# A nanobody against a DUF19 domain-containing protein

## The starting complex

The starting nanobody sits against a largely helical surface of a DUF19 domain-containing protein from Panagrolaimus sp. JU765.

Target: MDKYTNYLFAQGPKAMAQICTWINKKNTCEMPFSADCHNVDSYMKIFNTQDFVEADNFFTTEAINVWECGPGYDMTMDNFYCKLTIHNQHDDELKSCETQVLDNFNHDFNCKYANQYVSCVTNVYQKYCGIAAAKFGCNWAEVAMKVDVPQCNNTLPVC

Starting nanobody: QVKLEESGGGSVQAGGSLRLSCAASGHTLRNVAMGWFRQVPGKEREGVARITVSGGSTWYADSVRDRFTISQDNAKNTVYLQMNSLKLEDTAIYYCTLTLRLAYSRGVEKTVWGQGTQVTVSS

Here is the predicted structure of the unmutated complex.
């Protein structure tokens, strides 16, 4: 379990507001990058960790973090504990969604597979947290697909 | 379908150089890694070098560090392995690999393998 997820779980929704100030970096940076800005060293200092791989992975998913701290902030906060519960206790179902889309893309390319991934994640959220959480899961999965297969942006479902 | 096309193998005298190429087609994910494994007959495959295509991060096995260089040409979807100061023990079948993963991956990966290209180093 990474230190970021544990921090959010231990501190609750108020921690998300603090993290989003750091992610947005508008108030603390004179340049795009500084010791207090969006970088690996800042992650390791803030979360008191030496795990470089965990820190690097956090910034590989920048678009998702930016969405959660911007357009998706209210939705993320409304579903804060649901997201953490699913990622902590039902990770295998999310991994199954990943496996399916990767197997399909490995076989051939079709933007319908991105739509199937979005639906798969949506169904996991709906199953454990209900219909309101399904909208969050849908939007979260679409941001992920926009990172990985931006050529499919125009065919993603409306959440 | 993801396909890998390897080239550049062959025979060379010890101390010489070869450059392997691997062209990838049929993949569209931004977060892929490409690399090279090698296999000496009777031994297990071993990793040689790896590059993260989007970020350019590289890794090398200790046995080839400072002699081999992996690089990429994103315009051609191609990675190269420059092999310098070749030794007899570098003789192997070299396999190009491509690893598919999502940017926010929970550890799920799919690896595609090339058919292999022979590198033979002679005294």
């Amino acid at each position: 379990m990474d230190k970021y997820t544990n921090y959010l779980f231990a501190q609750g929704p108020k921690a998300m507001a603090q993290i989003c100030t750091w992610i947005n970096k508008k108030n603390t940076c004179e340049m795009p990058f500084s010791a207090d800005c969006h970088n690996v060293d800042s992650y390791m200092k803030i979360f008191n960790t030496q795990d470089f791989v965990e820190a690097d992975n956090f910034f590989t998913t920048e678009a998702i973090n930016v969405w959660e701290c911007g357009p998706g902030y209210d939705m993320t906060m409304d579903n804060f504990y649901c997201k953490l519960t699913i990622h902590n206790q039902h990770d295998d179902e999310l991994k199954s969604c990943e496996t399916q889309v990767l197997d399909n893309f490995n076989h051939d390319f079709n933007c319908k597979y991105a739509n199937q991934y979005v639906s798969c994640v949506t169904n996991v959220y709906q199953k454990y947290c209900g219909i309101a959480a399904a909208k969050f899961g849908c939007n979260w999965a679409e941001v992920a697909m926009k990172v990985d297969v931006p050529q499919c942006n125009n065919t993603l479902p409306v959440c | 379908q993801v396909k890998l096309e390897e080239s550049g193998g062959g025979s060379v005298q010890a101390g010489g150089s070869l450059r392997l190429s691997c062209a990838a087609s049929g993949h569209t994910l931004r977060n892929v890694a490409m690399g090279w494994f090698r296999q000496v007959p009777g031994k297990e495959r071993e990793g040689v070098a790896r590059i993260t295509v989007s970020g350019g991060s590289t890794w090398y096995a200790d046995s080839v560090r400072d002699r081999f260089t992996i690089s990429q040409d994103n315009a051609k979807n191609t990675v190269y392995l420059q092999m310098n100061s070749l030794k007899l023990e570098d003789t192997a079948i070299y396999y190009c690999t491509l690893t598919l993963r999502l940017a926010y991956s929970r550890g799920v990966e799919k690896t595609v393998w090339g058919q292999g290209t022979q590198v033979t180093v002679s005294s």

Numbering is sequential along each chain. CDR1 lies against target Phe105, Phe109 and the stretch around Asp148, while CDR3 reaches from target Ile64 and Trp140 to Asp91 and Asp103. All structures and outcomes here come from computation, not laboratory measurement. Each trial makes two substitutions in the nanobody and is compared with the parent sequence, the best design so far.

## CDR3 and its neighbours

Trial 1, Ala103Ser with Val112Phe, leaves predicted affinity essentially unchanged. The serine keeps the backbone hydrogen bond to target Asp148 and adds another, and the phenylalanine rests on target Asn106. However, binder Gln1 loses its backbone bond to target His107, so gains and losses may cancel.

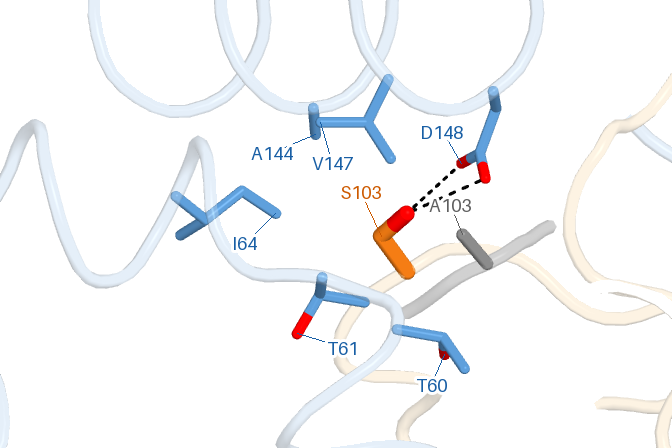
Ala103Ser near target Asp148, with the old side chain gray, the new one orange and target residues blue. Only one of the repeated predictions is pictured each time, with dashes for its possible hydrogen bonds; the text goes by what most predictions agree on, which may be fewer bonds.

In trial 2, Ala103Tyr with Arg106Ser is expected to reduce affinity sharply, and the model cannot place the binder reliably. Tyrosine may be too bulky beside target Asp148, and serine cannot reproduce the arginine's salt bridge to target Asp91.

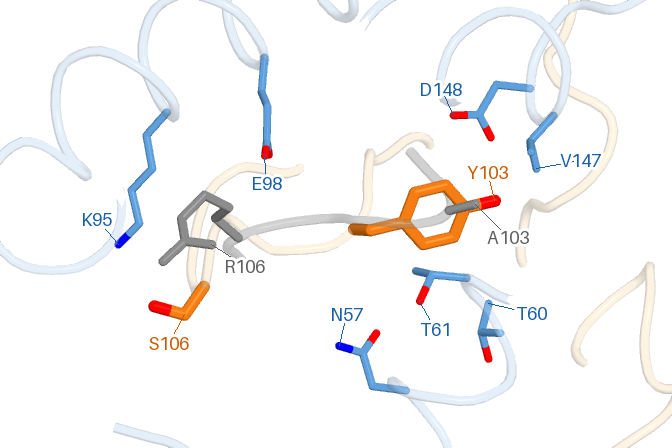
Ala103Tyr and Arg106Ser, laid onto the parent's pose, near target Glu98 and Asp148.

Trial 3 pairs Leu102Phe with Tyr104Glu and comes out far behind in the prediction, with no dependable pose. Both sites in CDR3 have hydrophobic surroundings: a ring may crowd target Val101 and Tyr117, while a carboxylate probably suits target Ile64 and Trp140 poorly.

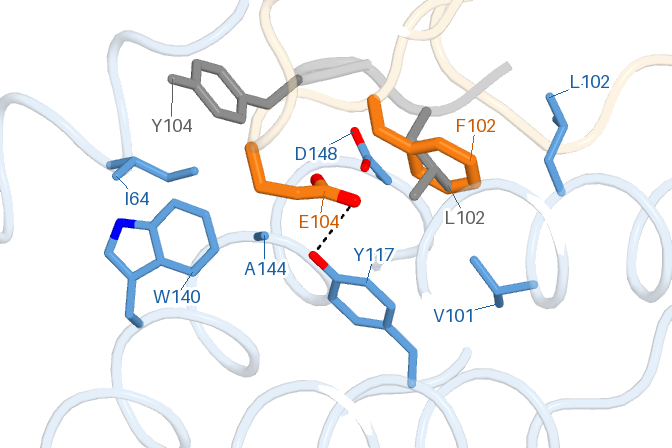
Leu102Phe and Tyr104Glu with target Ile64, Tyr117 and Trp140.

With Leu29Met and Leu102Val in trial 4, the modelled interaction gets stronger. In CDR1, the flexible methionine keeps target Phe105 and Asp148 and also reaches target Leu102. The shorter valine gives up target Val101, Tyr117 and Asp148, while neighbouring binder Ala103 gains target Ala144, perhaps because the loop settles differently. Both substitutions enter the parent sequence.

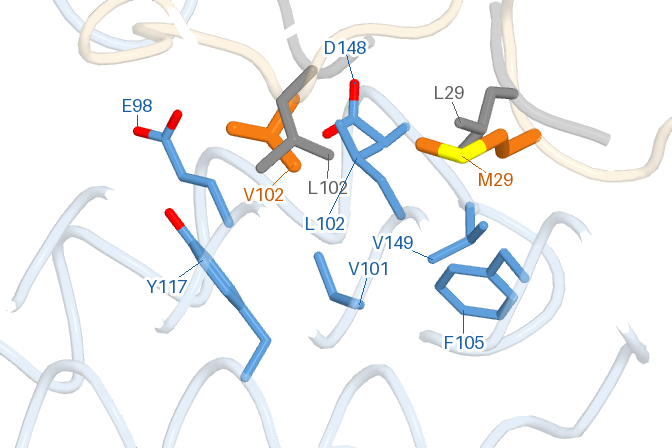
Leu29Met and Leu102Val around target Leu102, Phe105 and Asp148.

Trial 5, Tyr104Trp with Gly107Pro, is strongly disfavored by the calculation and yields no trustworthy pose. Tryptophan needs more room among target Thr61, Ile64 and Trp140. The glycine only grazes target Glu98, but may allow a loop shape that proline forbids.

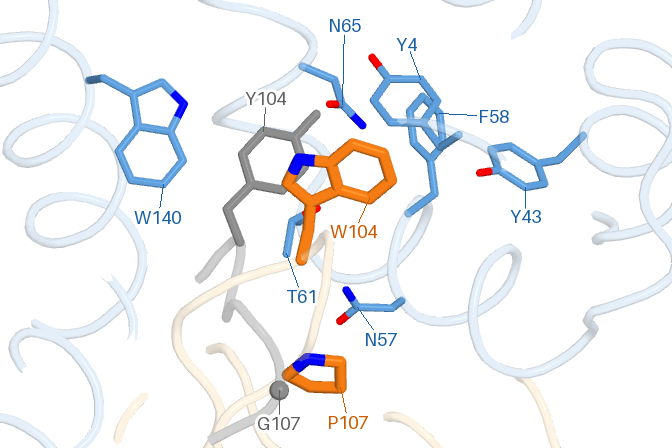
Tyr104Trp and Gly107Pro with target Thr61 and Trp140.

Gly107Ile and Lys110Glu, in trial 6, are predicted to diminish binding greatly, leaving the pose uncertain. Glutamate replaces a salt bridge to target Asp103 with likely repulsion, and a branched side chain in place of glycine may strain CDR3.

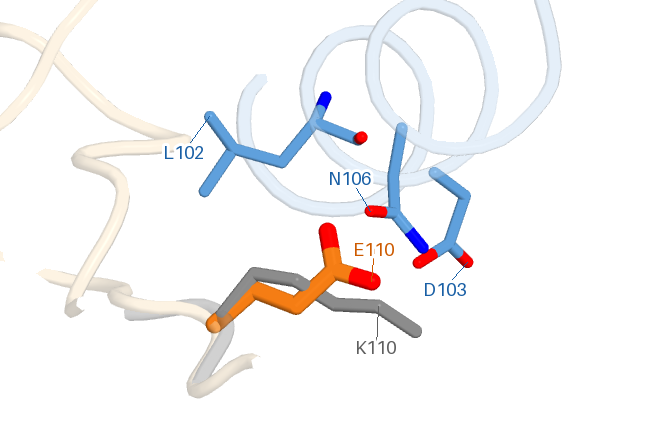
Lys110Glu, laid onto the parent's pose, beside target Leu102, Asp103 and Asn106.

In trial 7, Ala103Pro with Tyr104Trp makes the modelled interaction much weaker. Proline adds contact with target Ile64 but, lacking an amide hydrogen, loses the backbone bond to target Asp148. Tryptophan trades target Ile64 for Met1 and Tyr4. The new packing apparently cannot compensate, though either substitution could be responsible.

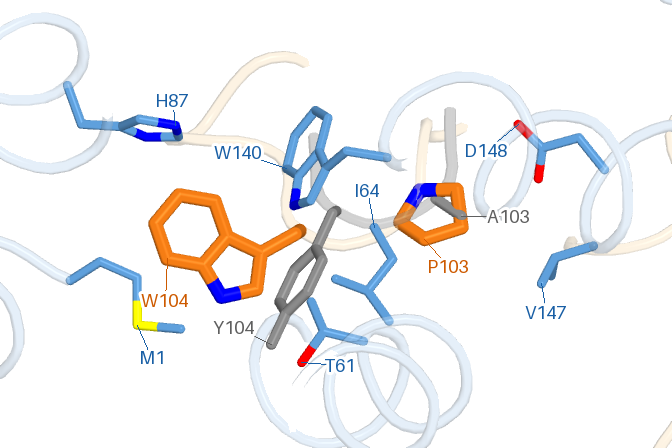
Ala103Pro and Tyr104Trp with target Met1, Ile64, Trp140 and Asp148.

Trial 8, Thr28Lys with Tyr104Phe, comes out about level in the prediction. Lysine preserves CDR1's contact with target Phe109 and its backbone bond to target Gln151. Phenylalanine meets the same residues as tyrosine, suggesting that the hydroxyl contributes little.

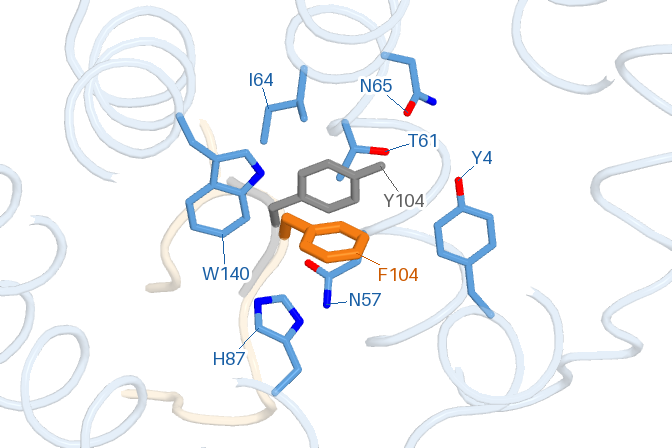
Tyr104Phe among target Thr61, Ile64 and Trp140.

## The flanks of the site

Trial 9 introduces Ala33Phe and Lys110Leu, which together are expected to enhance affinity. The CDR1 alanine has no consistent partner, whereas phenylalanine reaches target Val53. Leucine gives up the salt bridge but lies against target Leu102, Asp103 and Asn106, so a positive charge seems dispensable here. Both are carried forward.

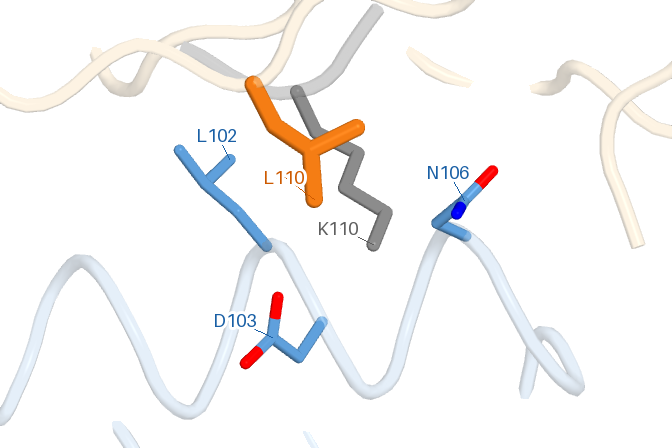
Lys110Leu against target Leu102, Asp103 and Asn106.

For Tyr104Ile with Ser105Phe in trial 10, the prediction falls far behind and no clear pose emerges. Phenylalanine cannot make the serine's hydrogen bond to target Glu98, and the branched isoleucine may fit poorly beside target Trp140.

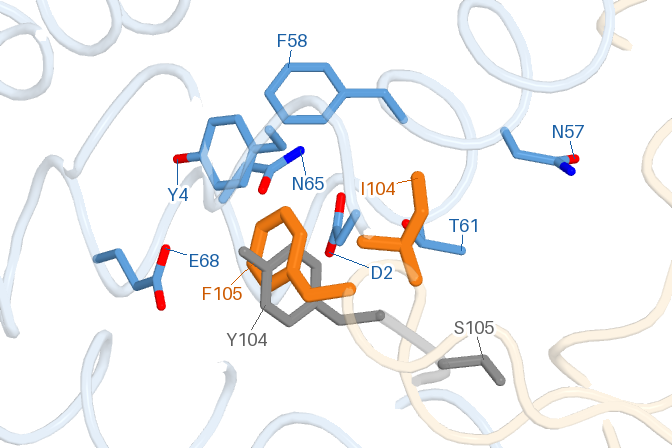
Tyr104Ile and Ser105Phe near target Tyr4, Asn57 and Thr61.

Trial 11, Arg106Lys with Leu110Ile, is disfavored by the calculation. Lysine keeps its charge and the backbone bond to target Glu98, yet loses the salt bridge to target Asp91 and the packing on target His87 and Leu94. Isoleucine loses target Asn106. Side-chain shape and reach therefore seem to matter at one or both positions.

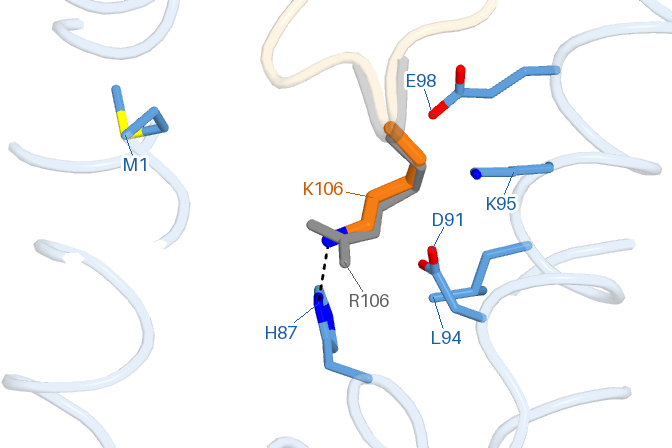
Arg106Lys near target His87, Asp91 and Glu98.

Trp59Asp and Arg106Gly, in trial 12, are predicted to diminish binding. The CDR2 aspartate still touches target Phe52, though it offers less hydrophobic surface. Glycine loses the salt bridge to target Asp91 and only brushes target Lys95 and Glu98, again suggesting a role for the arginine.

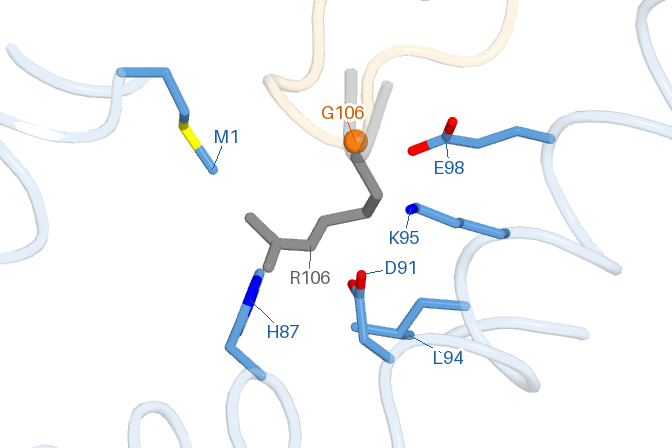
Arg106Gly near target Asp91, Lys95 and Glu98.

Trial 13, Tyr104Ser with Ser105Asp, makes little difference to the modelled interaction. Serine stays against target Trp140 and hydrogen-bonds to target Asn57 and Glu98. Aspartate bonds to target Thr5, though it approaches the like charge of target Asp2, and binder Arg106 gains a salt bridge to target Glu98. Polar contacts can apparently stand in for the aromatic ring.

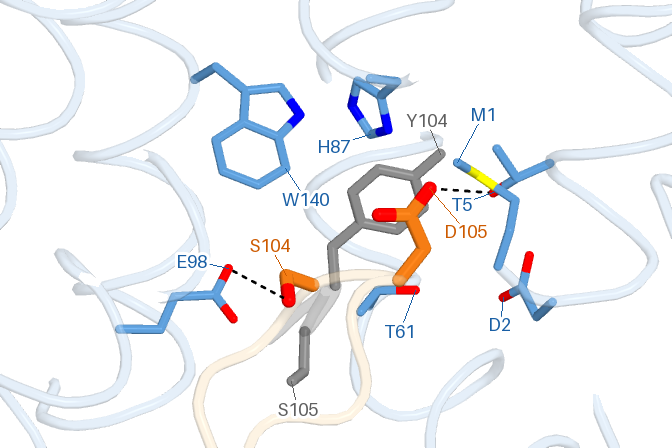
Tyr104Ser and Ser105Asp with target Asp2, Thr5, Glu98 and Trp140.

## Around target Asp56 and Thr60

In trial 14, Asn31Arg with Gly55Ser is predicted to boost binding. The CDR1 asparagine simply rests on target Thr60. Arginine hydrogen-bonds to target Asn57 and Thr60, lies along target Thr61 and Val147, and forms a salt bridge with target Asp148. The CDR2 serine only skims target Asp56 and Thr60, making arginine the likelier contributor, although neither is tested alone. Both join the parent sequence.

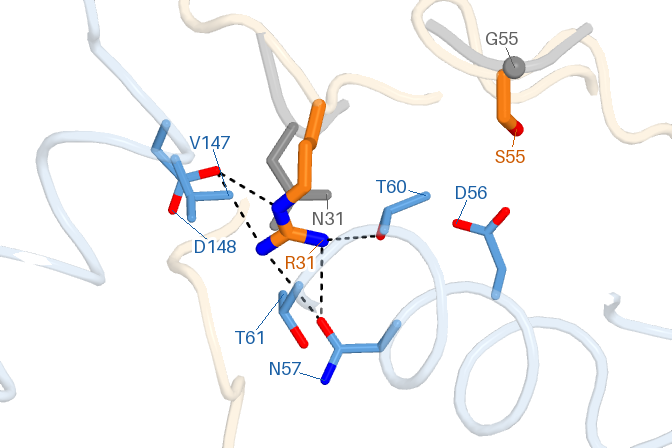
Asn31Arg and Gly55Ser with target Asp56, Asn57, Thr60 and Asp148.

Trial 15, Arg31Ile with Arg101Thr, is expected to reduce affinity substantially. Isoleucine finds no lasting contact, and threonine loses CDR3's salt bridge to target Asp56. Binder Arg30 picks up a salt bridge to target Asp148, but this apparently cannot replace both arginines on an acidic patch.

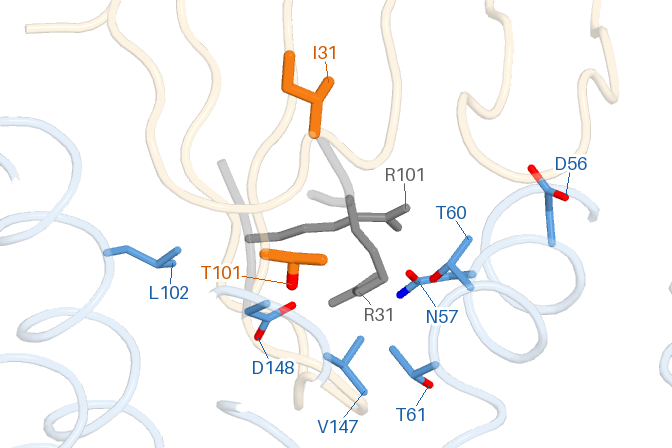
Arg31Ile and Arg101Thr near target Asp56, Thr60 and Asp148.

## The whole interface

The best design comes from trial 14 and carries Leu29Met, Asn31Arg, Ala33Phe, Gly55Ser, Leu102Val and Lys110Leu. It comes out far ahead of the start in the prediction, with a confidently modelled interface.

Final nanobody: QVKLEESGGGSVQAGGSLRLSCAASGHTMRRVFMGWFRQVPGKEREGVARITVSSGSTWYADSVRDRFTISQDNAKNTVYLQMNSLKLEDTAIYYCTLTLRVAYSRGVELTVWGQGTQVTVSS

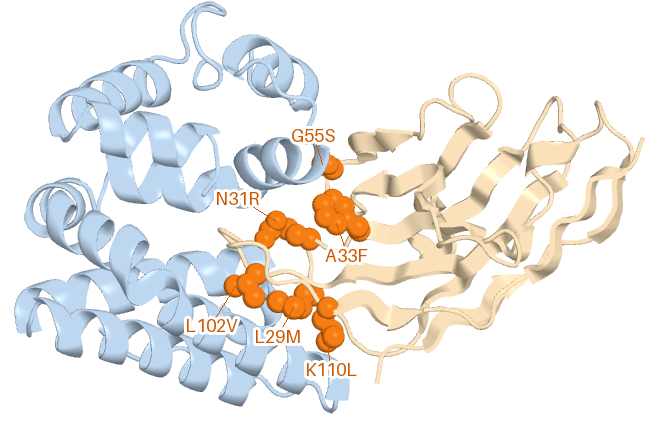
The final complex, with the target pale blue, the binder pale orange and side chains that differ from the start as orange spheres.

Because substitutions come in pairs, individual preferences remain inferences. The predictions favor arginines facing the target's acidic residues: binder position 31 at Asp148, 101 at Asp56, and 106 at Asp91 and Glu98. They also favor hydrophobic side chains, with binder Met29, Val102 and Leu110 surrounding target Leu102, and binder Phe33 against target Phe52 and Val53.

Binder position 103 appears to need a small residue that keeps the backbone bond to target Asp148. Position 104 tolerates tyrosine, phenylalanine or, alongside binder Asp105, serine. The predictions argue against pairs that put tryptophan, isoleucine or glutamate there, add bulk at binder positions 102, 103 or 105, replace binder Gly107, remove those arginines, or set a negative charge against target Asp103.